# Substitutions in a nanobody against a CRISPR-associated endonuclease

The target is a CRISPR-associated endonuclease, or possibly one domain of it. Its binding site consists mostly of loops, with a few helical residues.

Target sequence: MIKRKVTTDWIVRQIREGKAYRFYLTSDWQKVRDAKKAKEHYECERCRAVGKYSPCEAVHHKLYLKVRPDLALDINNLECLCKDCHYKEHHKYEPKKLKDEFAERW

Starting nanobody: EVQLVESGGRLVRTGGSLRLSCAASGRTSSIVKMGWFRQAPGKEREVVAAIHLLVDLAWHADFVKGRFTISRDNAKNTVYLQMNSLKPEDTAVYYCAALALKSKYKLRTYWGQGTQVTVSS

Co-folded model of the target and the binder:
């Protein structure tokens, strides 16, 4: 666990150094991730929207860390997903073609 | 609403150089990334280079590394593509693209109309 105050400037520096993974090791991230899970009652938000229940397995950035590092700790930029919805989000382009590098994490 | 206008495309000879410009207008503060794509006849549109405006980091496709350079001016509303050592296979319509906020937590790609680059033998 990295025990420092996470600022946008620090995140940008990690991204520029190829060390973006360090953000997810911070206590600030873990606190907001856990708060988001609790806020959503530990449920997948996409399943709930269609009247179904699935447990939250992952918390995902709506706008990716590398796209908007200034929103990295904004709880409203987070989404709780079950295993299936999380898999679909990360593989929505995989069956057809290479990922669109312009719209991706960078 | 973001509008993009490309300029600078023309006929050049093999080995020549060319600089493309893309001016952004409208909700330019919502733009997080700008880039250049190209499309040759009968081929899919492909990314050439991109620049992330918040991280200030540029990326170039392998097929143009060492030859093309993306940059921006300090005013943040214009990006450039410096194209050196041009080859006939670089002949394409070049499109400027901007990745910008559609809403607070949603992105959209906006496109320019394109500028033709033709590299003669």
């Amino acid at each position: 666990m990295i025990k420092r105050k996470v600022t946008t400037d620090w995140i940008v520096r990690q991204i520029r150094e190829g060390k973006a993974y360090r953000f997810y090791l911070t206590s600030d991230w873990q606190k907001v991730r856990d708060a988001k899970k609790a806020k959503e009652h530990y449920e997948c938000e996409r399943c709930r929207a269609v009247g179904k229940y699935s447990p939250c397995e992952a918390v995902h950035h709506k706008l990716y860390l590398k796209v908007r590092p200034d929103l990295a700790l904004d709880i409203n930029n987070l989404e709780c997903l079950c295993k299936d919805c999380h898999y679909k989000e990360h593989h929505k382009y995989e069956p057809k073609k290479l990922k669109d590098e312009f719209a991706e994490r960078w | 609403e973001v509008q993009l206008v490309e300029s600078g495309g023309r006929l050049v000879r093999t080995g020549g150089s060319l600089r493309l410009s893309c001016a952004a207008s409208g909700r330019t503060s919502s733009i997080v990334k700008m880039g250049w794509f190209r499309q040759a006849p009968g081929k899919e549109r492909e990314v050439v280079a991109a620049i992330h405006l918040l991280v200030d980091l540029a990326w170039h496709a392998d097929f143009v590394k060492g030859r093309f350079t993306i940059s921006r001016d300090n005013a943040k509303n214009t990006v450039y593509l410096q194209m050196n050592s041009l080859k006939p296979e670089d002949t394409a319509v070049y499109y400027c693209a901007a990745l910008a906020l559609k809403s607070k937590y949603k992105l959209r790609t906006y496109w320019g109309q394109g500028t033709q680059v033709t590299v003669s033998s």

Numbering runs sequentially along each chain and follows no antibody scheme. All structures and effects on binding are computed estimates, untested by experiment.

In the starting model, binder residues Lys33, Phe37, Ala50, Ala97, Leu99 and Thr109 surround the target's Phe102. CDR2, the second of the binder's three recognition loops, meets target Ile15, Arg16, Lys66 to Arg68 and Trp106, while CDR3 reaches target Leu63 and Asp74. Each trial modifies the baseline, the best design so far.

## Trial 1: K33F, D56Y, L99I and K106L

In the models, K33F, D56Y, L99I and K106L together appear to compromise binding. Binder Lys33 and Leu99 both rest against target Phe102 in the baseline, and the lysine donates a hydrogen bond to its backbone. Phenylalanine cannot make that bond, which may contribute, but the variant cannot be placed reliably. The baseline stands.

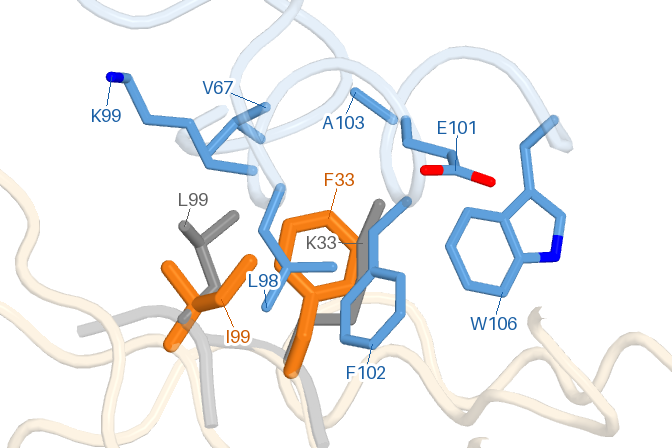
K33F and L99I, with old side chains in gray, new ones in orange and target residues, including Phe102 and Trp106, in blue. Each close-up shows one of several predicted models, with close polar atoms joined by dashes; a bond that most other predictions lack is treated as absent in the text.

## Trial 2: V32E, G35L, L57I and L101V

The screen predicts that V32E, G35L, L57I and L101V greatly weaken binding, and they are discarded. Binder Val32, in CDR1, lies against target Val67 and Arg68, while Gly35 grazes target Phe102. A partly buried charge at 32 or crowding at 35 could be responsible, though the new geometry is uncertain.

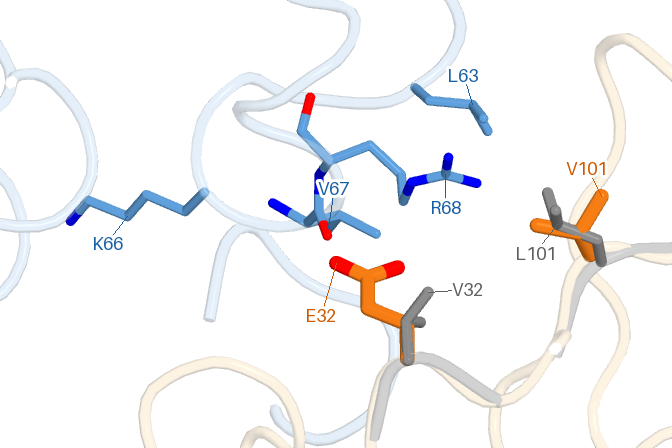
V32E and L101V, overlaid on the baseline pose near target Leu63, Val67 and Arg68.

## Trial 3: L54Q, D56I, L99I and Y105N

Adding L54Q, D56I, L99I and Y105N is expected to make binding weaker. In the baseline, binder Tyr105 contacts target Lys62, Asn76 and Asn77 and hydrogen-bonds to Asp74. Asparagine is probably too short to do the same, but no dependable model separates this from the other substitutions. None is kept.

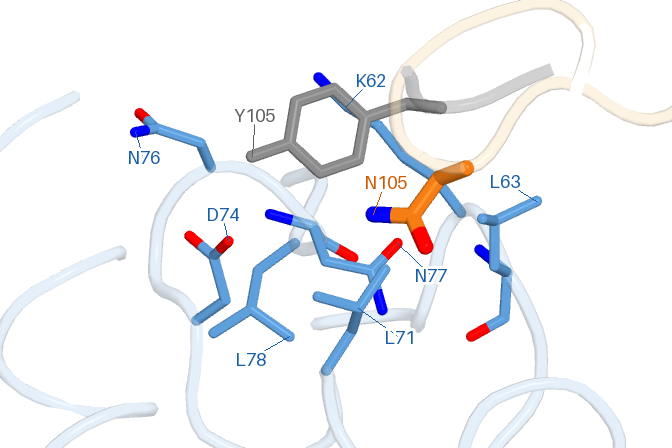
Y105N, overlaid on the baseline pose near target Lys62, Asp74, Asn76 and Asn77.

## Trial 4: A50L

Within the binder, A50L decreases predicted affinity and is dropped. The methyl group of Ala50, in CDR2, sits directly against target Phe102. The variant's placement is uncertain, but leucine plausibly takes up space that the target's ring needs.

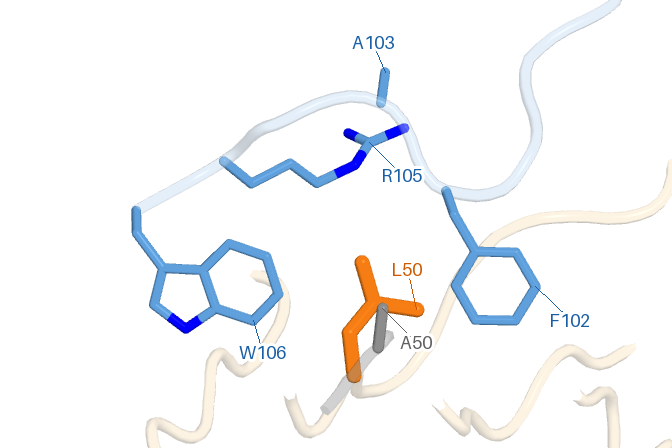
A50L beside target Phe102 and Trp106.

## Trial 5: L101A

By the calculations, L101A appears to boost binding, and it enters the baseline. Binder Leu101, in CDR3, only brushes target Leu63 and Arg68, and alanine retains a light touch on Arg68. Elsewhere, binder Lys104 gains a salt bridge to target Asp74, Leu57 meets target Arg16 and Arg45 meets target Leu98, although Ala50 loses its packing against target Phe102. Trimming a side chain that contributes little may let the binder settle differently.

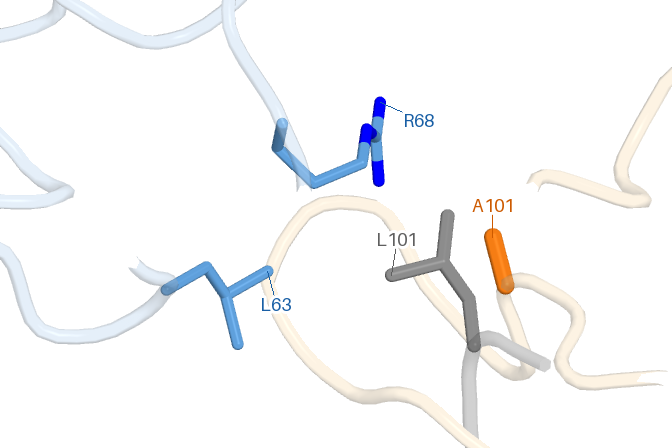
L101A beside target Leu63 and Arg68.

## Trial 6: L107D

In the screen, L107D is predicted to weaken binding sharply, so leucine stays. This CDR3 residue makes a hydrophobic contact with target Leu63. Aspartate yields no trustworthy complex, perhaps because it is shorter and brings a charge against a nonpolar partner.

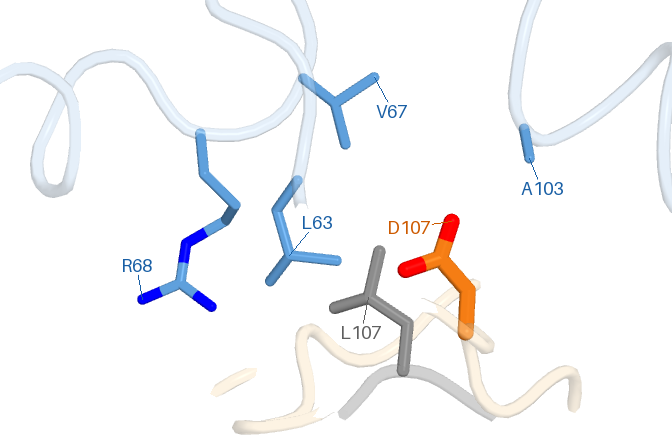
L107D, overlaid on the baseline pose near target Leu63 and Val67.

## Trial 7: G35N, V55I, L57I and L107F

Introducing G35N, V55I, L57I and L107F is expected to make binding much weaker. In the baseline, binder Val55, Leu57 and Leu107 lean on target Ile15, Arg16 and Leu63, respectively. Their replacements remain hydrophobic but differ in shape, while Asn35 adds polar bulk near target Phe102. With no reliable pose, the cause is unresolved, and the set is rejected.

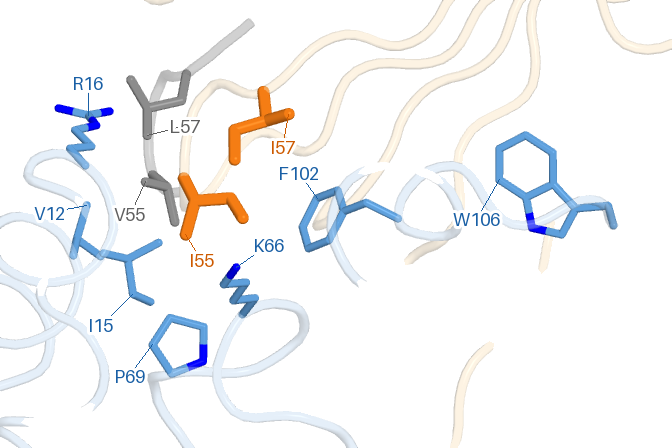
V55I and L57I near target Val12, Ile15, Arg16 and Trp106.

## Trial 8: L54V, W59D, A101W and Y105E

Together, L54V, W59D, A101W and Y105E greatly decrease computed affinity and are not kept. Acids replace two aromatic binder residues: Trp59, which lies against target Arg105 and Trp106, and Tyr105, which bonds to target Asp74. The new arrangement is uncertain, but lost ring surface, repulsion from Asp74 and bulk at binder position 101 could all contribute.

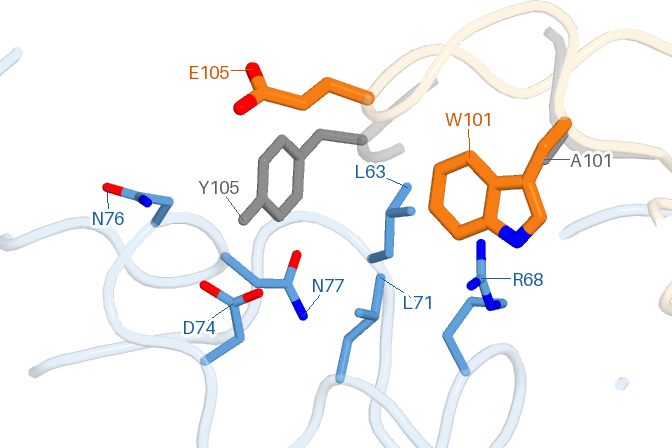
Y105E and A101W, overlaid on the baseline pose near target Leu63, Arg68 and Asp74.

## Trial 9: K33P

In the modeling, K33P appears to compromise binding severely, so lysine remains. Binder Lys33 lies along target Phe102 and Trp106 and hydrogen-bonds to the backbone of each. Proline has neither the reach nor the amino group, and it constrains the binder's own backbone, which may explain why no convincing complex emerges.

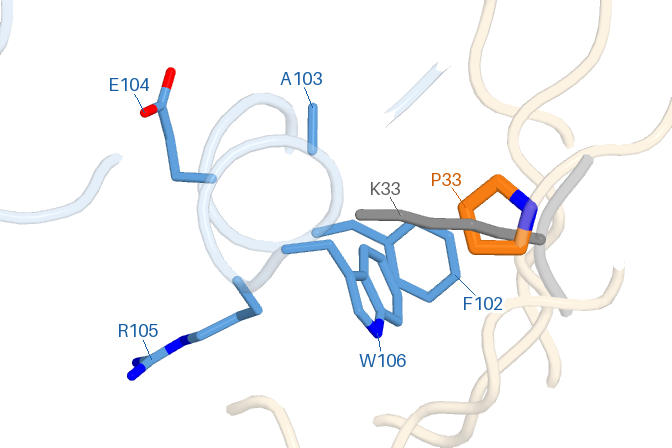
K33P beside the target stretch from Phe102 to Trp106.

## Trial 10: W59L

The screen predicts that W59L strengthens binding, and it joins the baseline. Binder Trp59 contacts target Arg105 and Trp106, whereas leucine keeps only Trp106. Binder Val32 gains packing against target Val67, Val47 meets target Trp106, and Lys33 bonds to target Tyr64. However, binder His52 loses its hydrogen bonds to the backbone of target Lys66 and Val67, so the contacts do not clearly explain the gain.

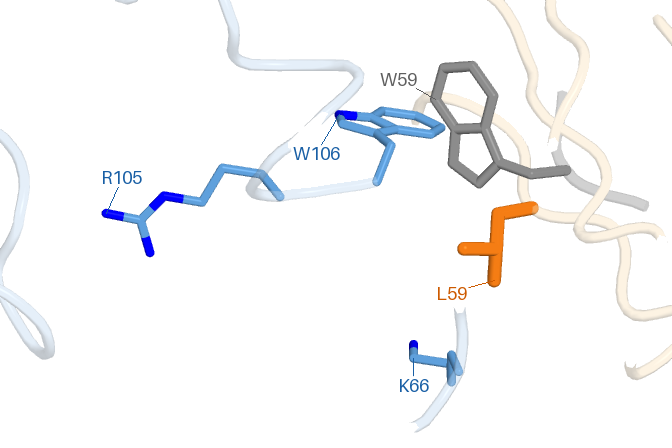
W59L beside target Lys66, Arg105 and Trp106.

## Trial 11: M34I, V55L, L57M and L59W

Adding M34I, V55L, L57M and L59W is expected to make binding tighter, and all four are carried forward. Binder Met57 packs against target Arg16, where Leu57 only skimmed the surface. Binder Leu55 keeps valine's contacts with target Val12, Ile15 and Arg16 but gives up Pro69. The restored Trp59 meets target Arg105, binder His52 recovers its bonds to target Lys66 and Val67, and Ile34 makes no lasting target contact. A better CDR2 fit is plausible, though no single substitution can take the credit.

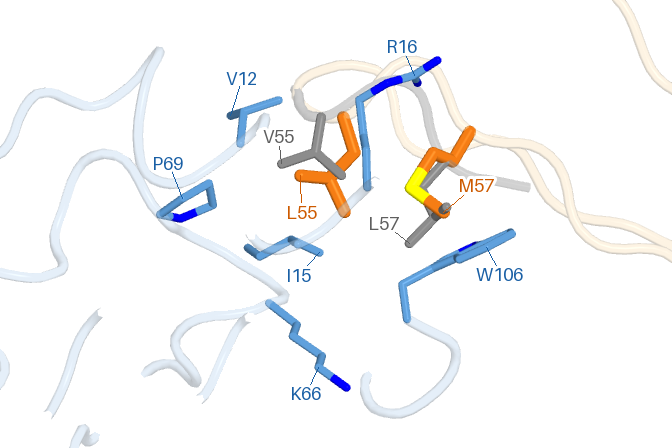
V55L and L57M near target Val12, Ile15 and Arg16.

## Trial 12: K106L

Within the binder, K106L leaves predicted affinity about the same. Lysine and leucine alike only graze target Leu63, suggesting that this CDR3 position is peripheral. Binder His52 gains a contact with target Trp106 without evident benefit, and the baseline keeps lysine.

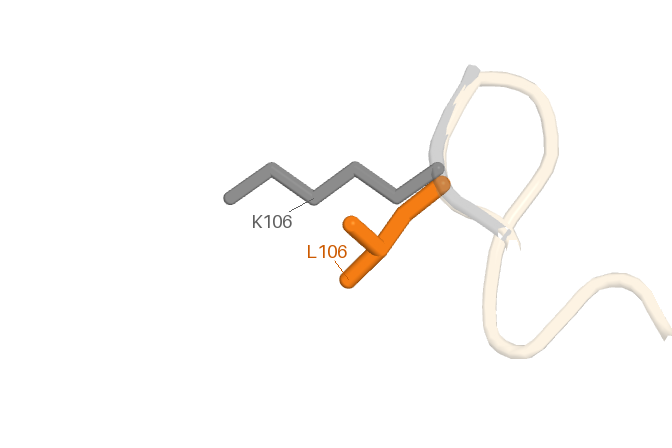
K106L, with no target residue close enough to be drawn.

## Trial 13: A58T, K102T, S103P and K104D

By the calculations, A58T, K102T, S103P and K104D appear to boost binding, and they enter the baseline. Binder Thr58 lightly touches target Trp106, the three new CDR3 residues make no persistent target contact, and Lys104's salt bridge to target Asp74 disappears. The benefit may be indirect, perhaps through loop shape, since binder His52, Leu54 and Trp59 gain packing against target Trp106, Arg68 and Ala103, respectively.

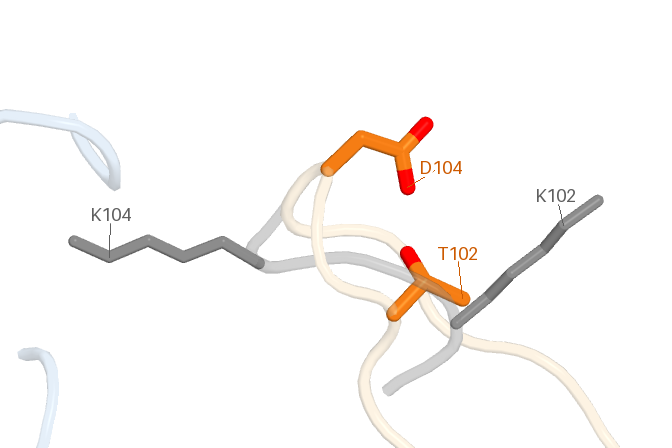
K104D and K102T, with the old binder overlaid on the new pose and no target residue near enough to draw.

## Trial 14: L99F

In the screen, L99F is predicted to weaken binding and is dropped. Phenylalanine keeps leucine's contact with target Phe102 and adds Ala103, while binder Lys33 gains a bond to the Phe102 backbone. Yet binder Ala97 loses its packing against target Phe102, as does Trp59 against target Ala103. The larger ring seems to make contacts at its neighbors' expense.

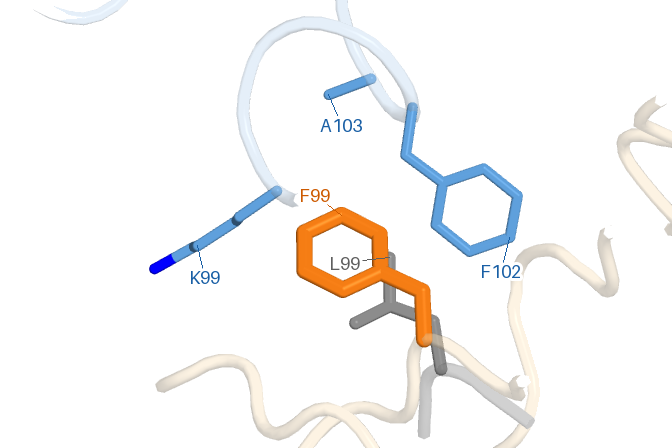
L99F beside target Lys99, Phe102 and Ala103.

## Trial 15: V32I, L55V, M57L and A101L

Introducing V32I, L55V, M57L and A101L is expected to make binding far weaker, and the baseline holds. Three substitutions reverse earlier ones, at binder position 55 beside target Val12 and Ile15, at 57 beside Arg16 and Trp106, and at 101 near Leu63 and Arg68. Undoing them may be costly, but the variant cannot be positioned with confidence, and the larger Ile32 could also matter.

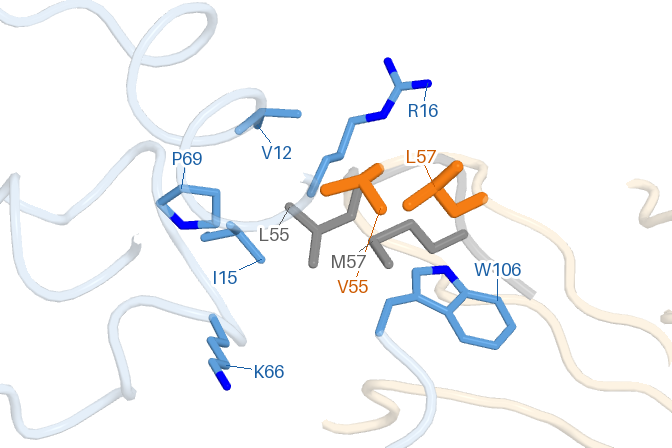
L55V and M57L near target Val12, Ile15, Arg16 and Trp106.

## Trial 16: L55W

Within the binder, L55W greatly decreases modeled affinity and is rejected. Like leucine, tryptophan contacts target Val12 and Ile15, and it also reaches Phe102 and bonds to the Lys66 backbone. However, the binder shifts: its Ala50 trades target Phe102 for Trp106, and its His52 loses the bonds to target Lys66 and Val67. The indole is probably too large for the original arrangement.

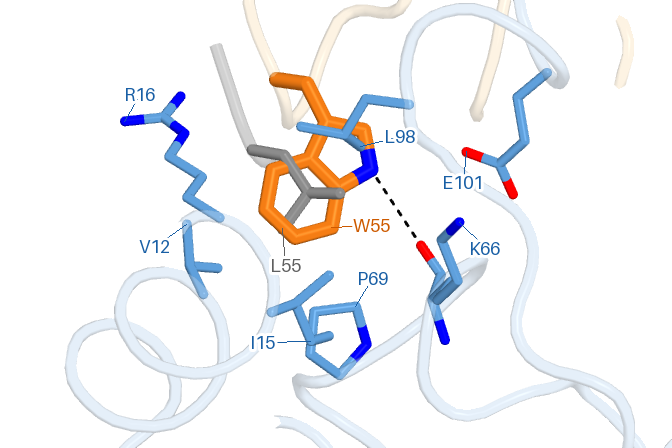
L55W among target Val12, Ile15, Arg16 and Lys66.

## Trial 17: I34V, T58A, A101L and T102Y

In the models, I34V, T58A, A101L and T102Y appear to compromise binding severely, and none is kept. These binder positions touch the target lightly at most, before and after, and the modest contact changes elsewhere do not explain so large a loss. Restoring Leu101 is a reasonable suspect, given trial 5, but is not isolated here.

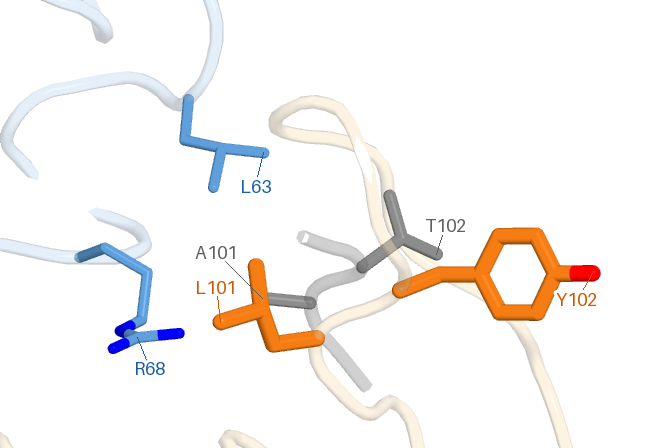
A101L and T102Y with target Leu63 and Arg68.

## The final design

The best design is the baseline from trial 13, predicted to bind far better than the start, with a confidently modeled interface. It carries M34I, V55L, L57M, A58T, L101A, K102T, S103P and K104D.

Final sequence: EVQLVESGGRLVRTGGSLRLSCAASGRTSSIVKIGWFRQAPGKEREVVAAIHLLLDMTWHADFVKGRFTISRDNAKNTVYLQMNSLKPEDTAVYYCAALAATPDYKLRTYWGQGTQVTVSS

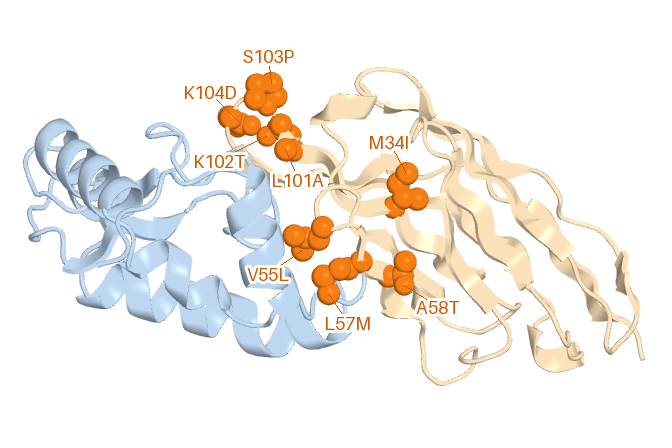
The final complex, with the target in pale blue, the binder in pale orange and side chains that differ from the start as orange spheres.

## What this target wants from a binder

The predictions favor a close-fitting pocket for target Phe102, formed by binder Lys33, Phe37, Ala50, Ala97 and Leu99. Position 33 appears to need reach and a hydrogen-bond donor, while the larger side chains tried at 50 and 99 fare worse.

In CDR2, the favored combination has Leu55 against target Val12 and Ile15, flexible Met57 against target Arg16 and Trp106, and His52 bonded to the backbone of target Lys66 and Val67. Binder position 59 accommodates either leucine or tryptophan. In CDR3, the models favor a small residue at 101 and hydrophobic Leu107 against target Leu63. They also retain Tyr105 at target Asp74, although it is never varied alone.

The predictions argue against proline at binder position 33, tryptophan at 55, bulk at 101 and acidic residues in place of hydrophobic contacts. For this site, they favor side chains that fit while leaving their neighbors' contacts intact.